# A nanobody against the UPF0102 protein RAS2_03090

Our target is the UPF0102 protein RAS2_03090, from Planctomycetota.

Target sequence: MAFWNRKELGDAGESLACKFLKKSGYRILARNFECPVGEIDIICSTDGVIAFVEVKTRVDDSAADPENNIRRDKKRHIERTARCWLAQNGNPPGAYRFDAISIVMPEKGDPVVRHIVDAFRASGG

Starting nanobody, numbered sequentially along the chain: QVQLVESGGGLVQAGGSLRLSCAASGSISDFVKMGWYRQAPGKQRELVAAILIGGGPKYADSVKGRFTLSRDNAKNTVYLQMNSLKPEDTAVYYCNVIDFRSYWGQGTQVTVSS

Co-folded model of the target and the binder:
């Protein structure tokens, strides 16, 4: 029995992901960044690395849906959006990477948060 | 650690009203989910009403139109206004909030007599 629509669940998941990243030592730089070529859920930094983070939230773990199974077109949009953010923010020094956070938010019980560092590669090594 | 203190339960005649309160030891704006569950004798605990951060309240079908979930961020308190109470609403009501973990209150008894 699902009470929430996709937007409501997604917003709650993004808030939990931000709390998780902060607790893990990341500094949140932006949430829900948009530009004409796409959007990125969370942009954060740690140890001189900027992470562009995609968040996926579900109410249960009913299907084997790998967190890094991101379509090629979506990867390109995320990459373009990341470049847009970097240019708008003074091309900050350091490396960057693309992460995913998978959240299962069950109706009862504790949420399960999985952070997948380097969920996909933007450019060849 | 989050502490939850529930109040407002009691005995009420059918058709009456009660307002449950759940005071949290931290800011309720920090929780991603908050709400109320209930458990009647011999039954499983069931969701009554809940709200996700950034969203509006949602209700179980059995209570829609009769119960209203609200919050007061200044008092760090979540409320359940229960109107038009029926004997089948008799249960122990539990406050629930979630950040990284699910936290529960001790429960407050609601008894609706015919």

Every structure and every change in binding we discuss comes from computation rather than measurement.

## CDR1 and CDR2, facing the target's N-terminal region

We begin with p.Ile53Thr in the binder's CDR2, where isoleucine rests against the target's helical Ala12 and Ser15. Introduce this swap and what you get is no real shift in predicted binding. The smaller, more polar threonine only grazes those residues and the target's Asp11, so close packing here seems dispensable. The starting design remains our reference, the best so far.

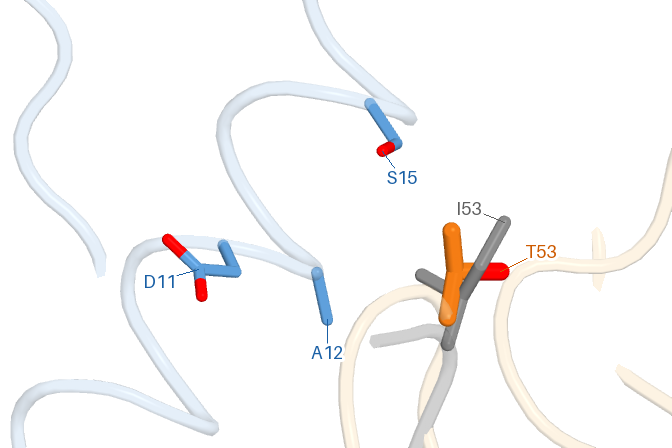
Binder swap p.Ile53Thr beside target Asp11, Ala12 and Ser15, with the old side chain in gray, the new one in orange and target residues in blue. In every panel, a dashed line is a polar contact in that particular model; only those that persist from model to model count as bonds in the text.

Next comes p.Asp30Met in CDR1, where the aspartate has a backbone hydrogen bond to the target's Lys19. The effect on affinity? Essentially none is expected. Methionine keeps the bond, which makes sense for a contact made through the backbone. We keep the reference.

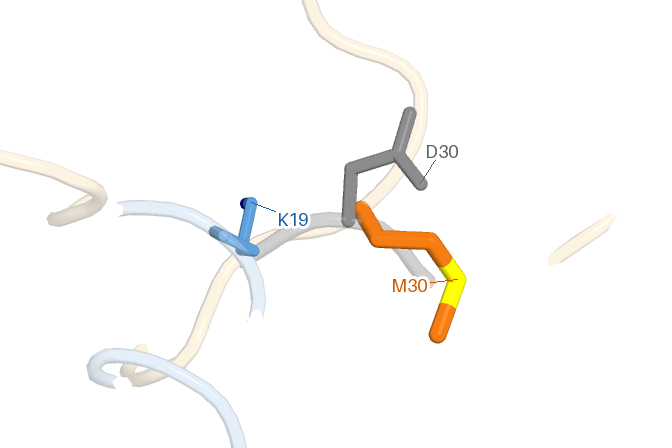
Binder swap p.Asp30Met beside target Lys19.

Now take p.Gly56Pro, at a CDR2 glycine that just brushes the target's Glu8. This candidate is predicted to match the reference. The proline ring does settle against Glu8, but an added contact need not bring an advantage, and glycine stays.

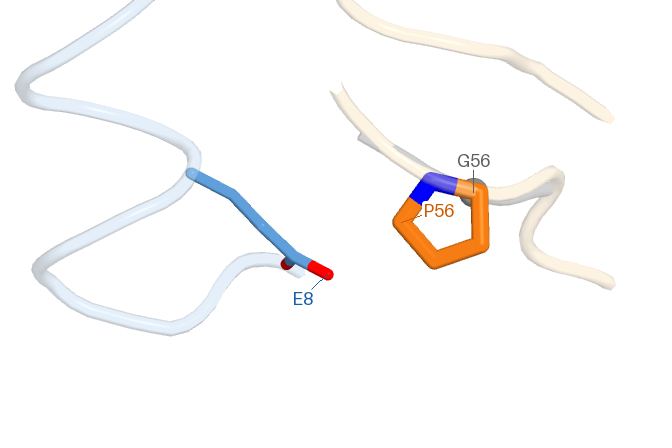
Binder swap p.Gly56Pro beside target Glu8.

Nearby we try p.Lys58Ser. This CDR2 lysine lies against the target's Phe3 and Trp4 and forms a salt bridge with its Glu8. Make the swap and what you get is a decline in predicted binding. Serine still touches Phe3 and hydrogen-bonds to its backbone, but Trp4 and Glu8 are out of reach. Lysine probably serves twice over, with a long hydrocarbon stem for the aromatic rings and a positive tip for the acid. We retain it.

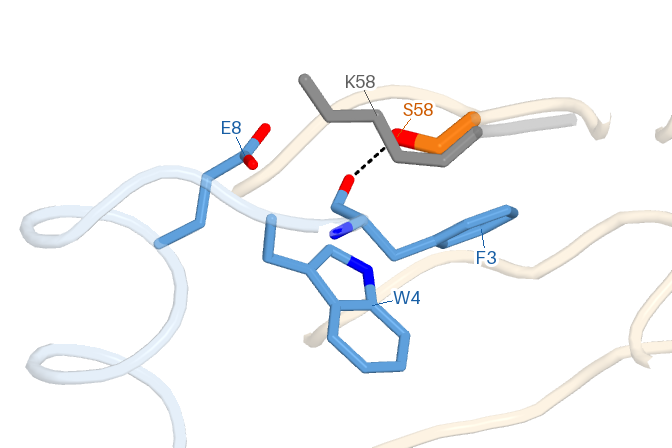
Binder swap p.Lys58Ser among target Phe3, Trp4 and Glu8.

Our next candidate is p.Asp30Tyr/p.Val32Asn/p.Ile53Met. We have met the binder's Asp30 and Ile53; its Val32, in CDR1, nestles against the target's Ser15, Leu16 and Met105. The predicted effect on affinity is severely detrimental. The model cannot place this binder reliably, so we have no new contacts to read. Polar asparagine may be a poor partner for leucine and methionine, but we cannot separate the three swaps. None is kept.

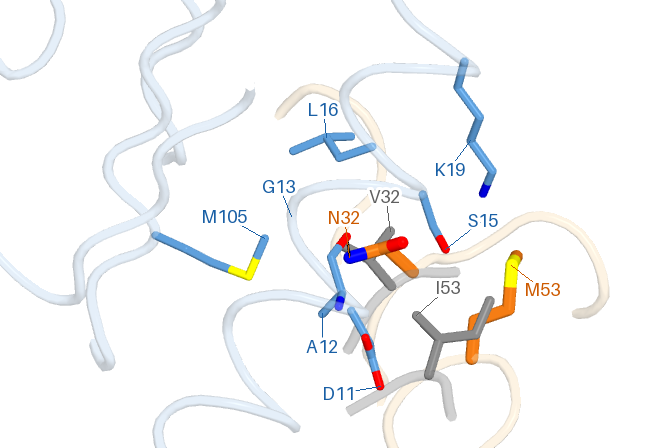
Binder swaps p.Val32Asn/p.Ile53Met near target Ala12, Ser15, Leu16, Lys19 and Met105.

## CDR3 and the flanks of the site

Consider p.Ile98Val in CDR3, where isoleucine sits against Pro111 in a target loop. The binder carrying it is predicted to outperform the reference. Valine, one carbon smaller, still meets Pro111. Perhaps it fits more comfortably beside the rigid ring, though the contacts themselves do not explain the gain. This becomes our reference.

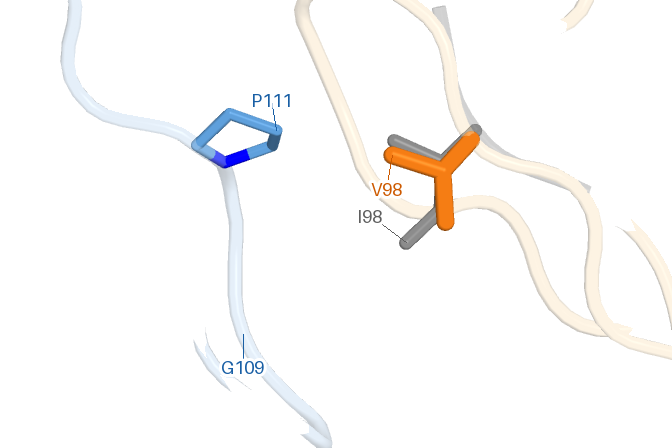
Binder swap p.Ile98Val beside target Gly109 and Pro111.

On that background comes p.Asp30Ser/p.Lys58Arg/p.Phe100Trp. The binder's Asp30 bonds to target Lys19, and its Lys58 engages Phe3, Trp4 and Glu8. Its Phe100, in CDR3, covers a helical patch made of the target's Leu16, Lys19, Phe20 and Lys23. Introduce all three swaps and predicted binding falls.

Serine keeps the backbone bond. Arginine keeps the packing and salt bridge, though not lysine's hydrogen bond to the Phe3 backbone. Tryptophan holds on to Lys23 alone, and the binder's Arg101 stops packing against the target's Asp110. An oversized ring is a plausible culprit, but it is not tested by itself. The reference stands.

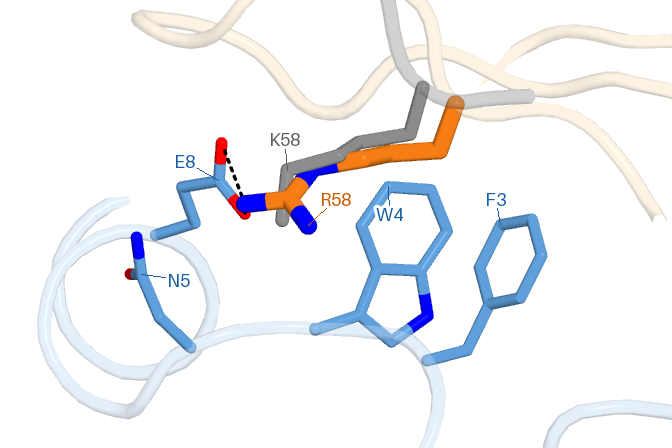
Binder swap p.Lys58Arg among target Phe3, Trp4, Asn5 and Glu8.

## CDR1, between the target's helix and loop

We turn to p.Val32Ile, at the valine touching the target's Ser15, Leu16 and Met105. The expected effect on affinity is beneficial. Isoleucine keeps those partners and also reaches the target's Ala12, while the binder's Lys58 now packs against target Glu8. The likely explanation is that a slightly larger side chain, still branched near the backbone, fills this largely nonpolar spot better. We carry Ile32 forward alongside Val98.

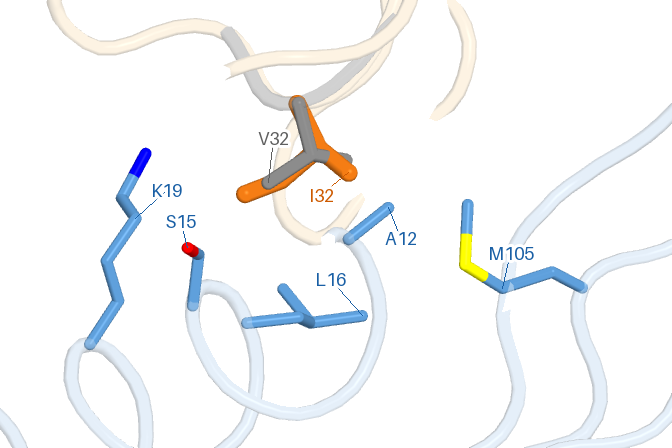
Binder swap p.Val32Ile among target Ala12, Ser15, Leu16, Lys19 and Met105.

Next door is p.Lys33Phe, replacing a lysine that hydrogen-bonds to the backbone of the target's Glu107. This candidate is predicted to fall far short of the reference. Phenylalanine leans on the target's Trp4 instead, and the binder's Lys58 loses its packing against target Glu8. A phenyl ring cannot replace the amino group as a hydrogen-bond donor, and the aromatic contact apparently does not compensate. Lysine stays.

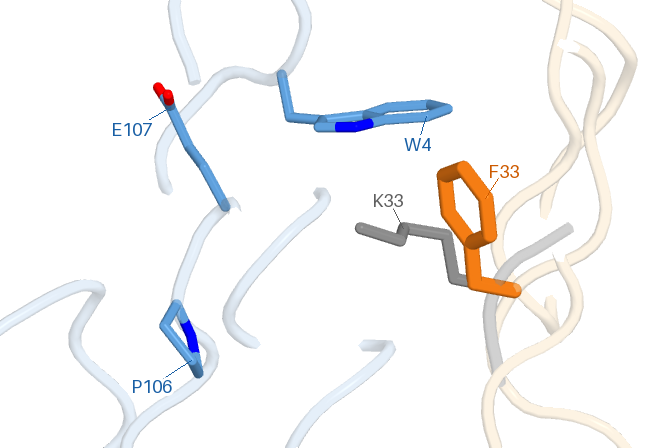
Binder swap p.Lys33Phe near target Trp4, Pro106 and Glu107.

Now for p.Ile32Lys/p.Ile51Pro/p.Asp99Glu. The binder's Ile32 sits among the target's Ala12, Ser15, Leu16 and Met105. Its Ile51, in CDR2, skims target Trp4, and its Asp99, in CDR3, lightly touches target Leu16, Lys19 and Pro111. Put these in and what you get is a steep decline in predicted binding, with no trustworthy arrangement of the complex. A charge in a greasy spot could be responsible, as could a proline distorting the nanobody's backbone. We cannot apportion the blame, and we keep the reference.

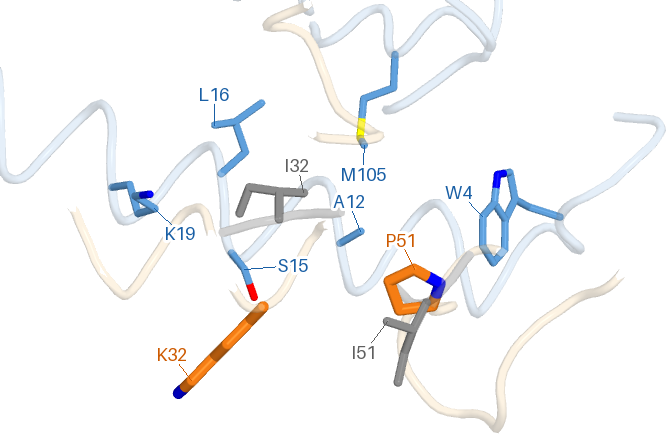
Binder swaps p.Ile32Lys/p.Ile51Pro, laid onto the earlier design's pose, near target Trp4, Ala12, Ser15, Leu16 and Met105.

## CDR3 beside the target's Lys19 and Asp110

With p.Asp99Lys, we reverse the charge of that aspartate skirting the target's Leu16, Lys19 and Pro111. As for affinity, no appreciable effect is expected. The new lysine lies against Lys19, while the binder's Asp30 loses its backbone bond to that same residue. These changes may offset each other, or both may matter little. We stay with aspartate.

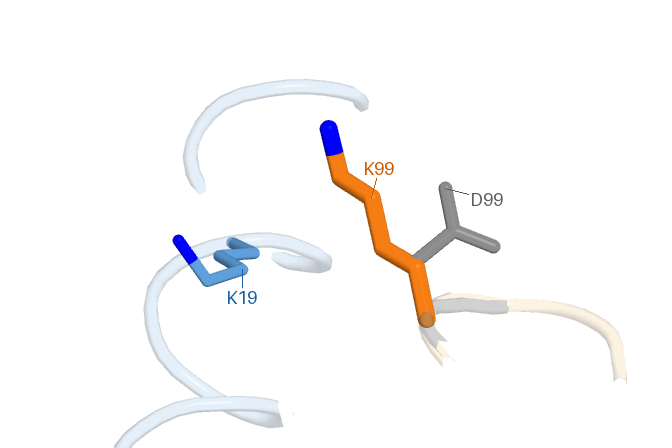
Binder swap p.Asp99Lys beside target Lys19.

Then there is p.Arg101Lys, where arginine both packs against the target's Asp110 and forms a salt bridge with it. The binder carrying this swap is modelled as roughly equal to the reference. Lysine keeps the packing without the bridge. Elsewhere, binder Asp99 gains a salt bridge to target Lys19, and binder Lys58 stops packing against target Glu8. The reference is unchanged.

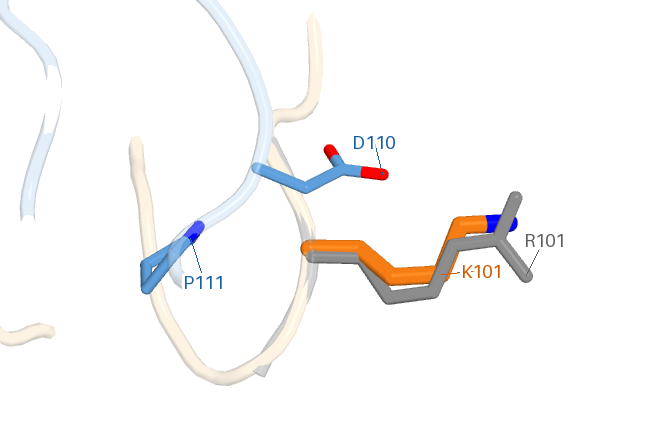
Binder swap p.Arg101Lys beside target Asp110 and Pro111.

With p.Arg101Leu, the charge facing the target's Asp110 goes altogether. Introduce it and again you get no shift in predicted binding. Leucine still rests on Asp110, and binder Asp99 again pairs with target Lys19. Together, these two candidates suggest that the arginine's bridge is either worth little or readily compensated. Arg101 remains.

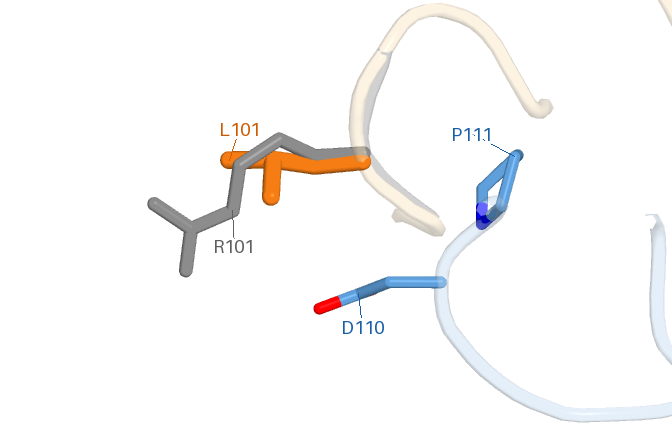
Binder swap p.Arg101Leu beside target Asp110 and Pro111.

## The helix face around the target's Leu16

Our next candidate is p.Phe31Leu/p.Met34Val/p.Phe100Leu. The binder's Phe31 and Met34, in CDR1, have no consistent contact with the target, while its Phe100 covers target Leu16, Lys19, Phe20 and Lys23. The computed effect on affinity is favorable.

Leu100 keeps the whole patch, so an aromatic ring is not required there. Leu31 and Val34 remain out of steady contact, and binder Asp99 gains packing and a salt bridge with target Lys19. Leucine may suit the helix better, or the CDR1 swaps may help indirectly by shaping their loop. All three enter the reference together.

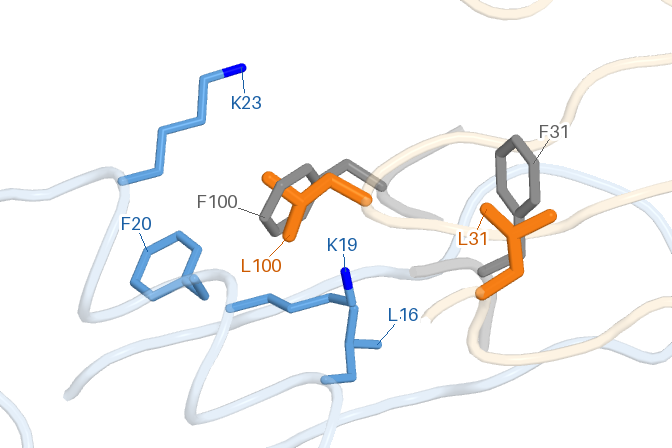
Binder swaps p.Phe31Leu/p.Phe100Leu, with target Leu16, Lys19, Phe20 and Lys23.

From there we try p.Asp30Met/p.Asp99Glu/p.Leu100Phe. All three binder positions contact the target's Lys19: Asp30 by its backbone bond, Asp99 by packing and a salt bridge, and Leu100 as part of its helical patch. This candidate is predicted to underperform the reference.

Glutamate and phenylalanine preserve their predecessors' contacts, while Met30 now only grazes Lys19. Since that methionine was harmless alone in an earlier background, the result is consistent with a preference for leucine at 100. The longer glutamate could also be responsible, however. We keep none of these swaps.

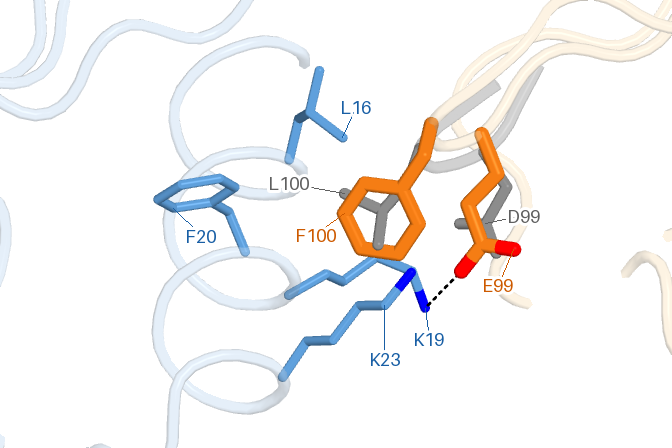
Binder swaps p.Asp99Glu/p.Leu100Phe beside target Leu16, Lys19, Phe20 and Lys23.

Back in CDR1, consider p.Ile32Met. In the current reference, isoleucine contacts the target's Ser15, Leu16, Lys19 and Met105. Make the swap and what you get is weaker predicted binding. Methionine keeps Leu16 and Met105 and reaches Ala12, but gives up Ser15 and Lys19. The binder's Leu100 also loses Lys19, although its Leu52 picks up Met105. Hydrophobicity alone seems insufficient here, with the compact, branched shape probably mattering too. Ile32 stays.

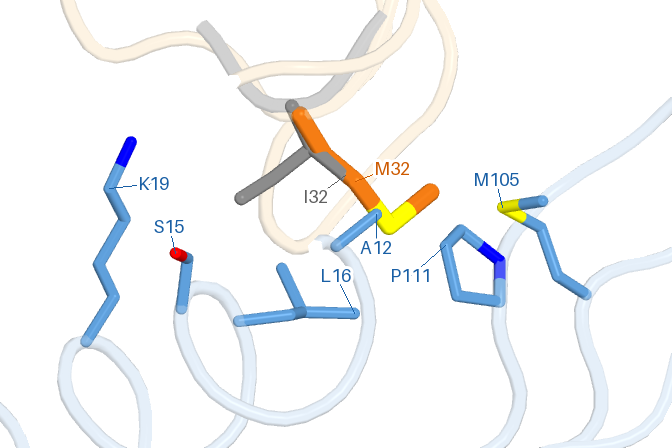
Binder swap p.Ile32Met among target Ala12, Ser15, Leu16, Lys19, Met105 and Pro111.

## The rim beside the target's Phe3

Here we have p.Tyr59Val, at a CDR2 tyrosine in only glancing contact with the target's Phe3. The effect on affinity is expected to be negligible. Valine touches Phe3 just as lightly, suggesting that the tyrosine ring contributes little to the interface. The reference holds.

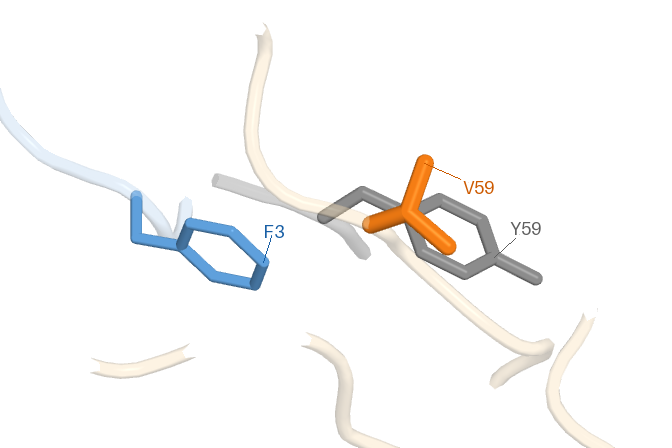
Binder swap p.Tyr59Val beside target Phe3.

## The interface as a whole

The best design overall carries p.Phe31Leu/p.Val32Ile/p.Met34Val/p.Ile98Val/p.Phe100Leu. It is predicted to bind far better than the starting nanobody, and its interface is modelled with confidence.

Its sequence is: QVQLVESGGGLVQAGGSLRLSCAASGSISDLIKVGWYRQAPGKQRELVAAILIGGGPKYADSVKGRFTLSRDNAKNTVYLQMNSLKPEDTAVYYCNVVDLRSYWGQGTQVTVSS

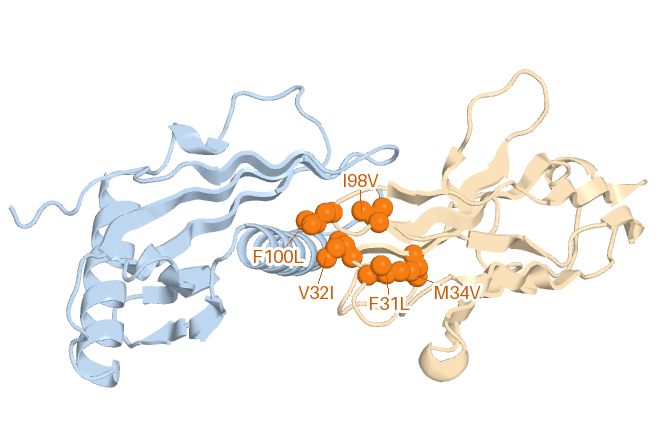
The whole final complex, with the target in pale blue, the binder in pale orange and the side chains that differ from the start as orange spheres.

So what does this target want? The predictions favor moderately sized, branched, nonpolar side chains at the binder's packing positions. Isoleucine at 32, against the target's Leu16 and Met105, does better than valine or methionine. Valine at 98, against target Pro111, does better than isoleucine. Leucine at 100 suits the patch around target Phe20, although that evidence comes only from combined swaps, as it does for the binder's Leu31 and Val34.

The predictions also favor keeping two binder lysines: Lys33, bonded to the target's Glu107 backbone, and Lys58, spanning its Phe3, Trp4 and Glu8. Around them, the binder's Leu47, Ala50 and Leu52 pack against the Phe3–Trp4 region, and its Tyr37, Arg45 and Ser102 hydrogen-bond to the target loop from Glu107 to Asp110, though none of these is varied. Binder positions 30, 53, 56, 59, 99 and 101 tolerate the single swaps tried.

What the predictions disfavor is phenylalanine at binder position 33, a short serine at 58 and unbranched methionine at 32. More tentatively, because they appear only in combinations, they argue against tryptophan at 100, proline at 51, and polar or charged side chains at 32.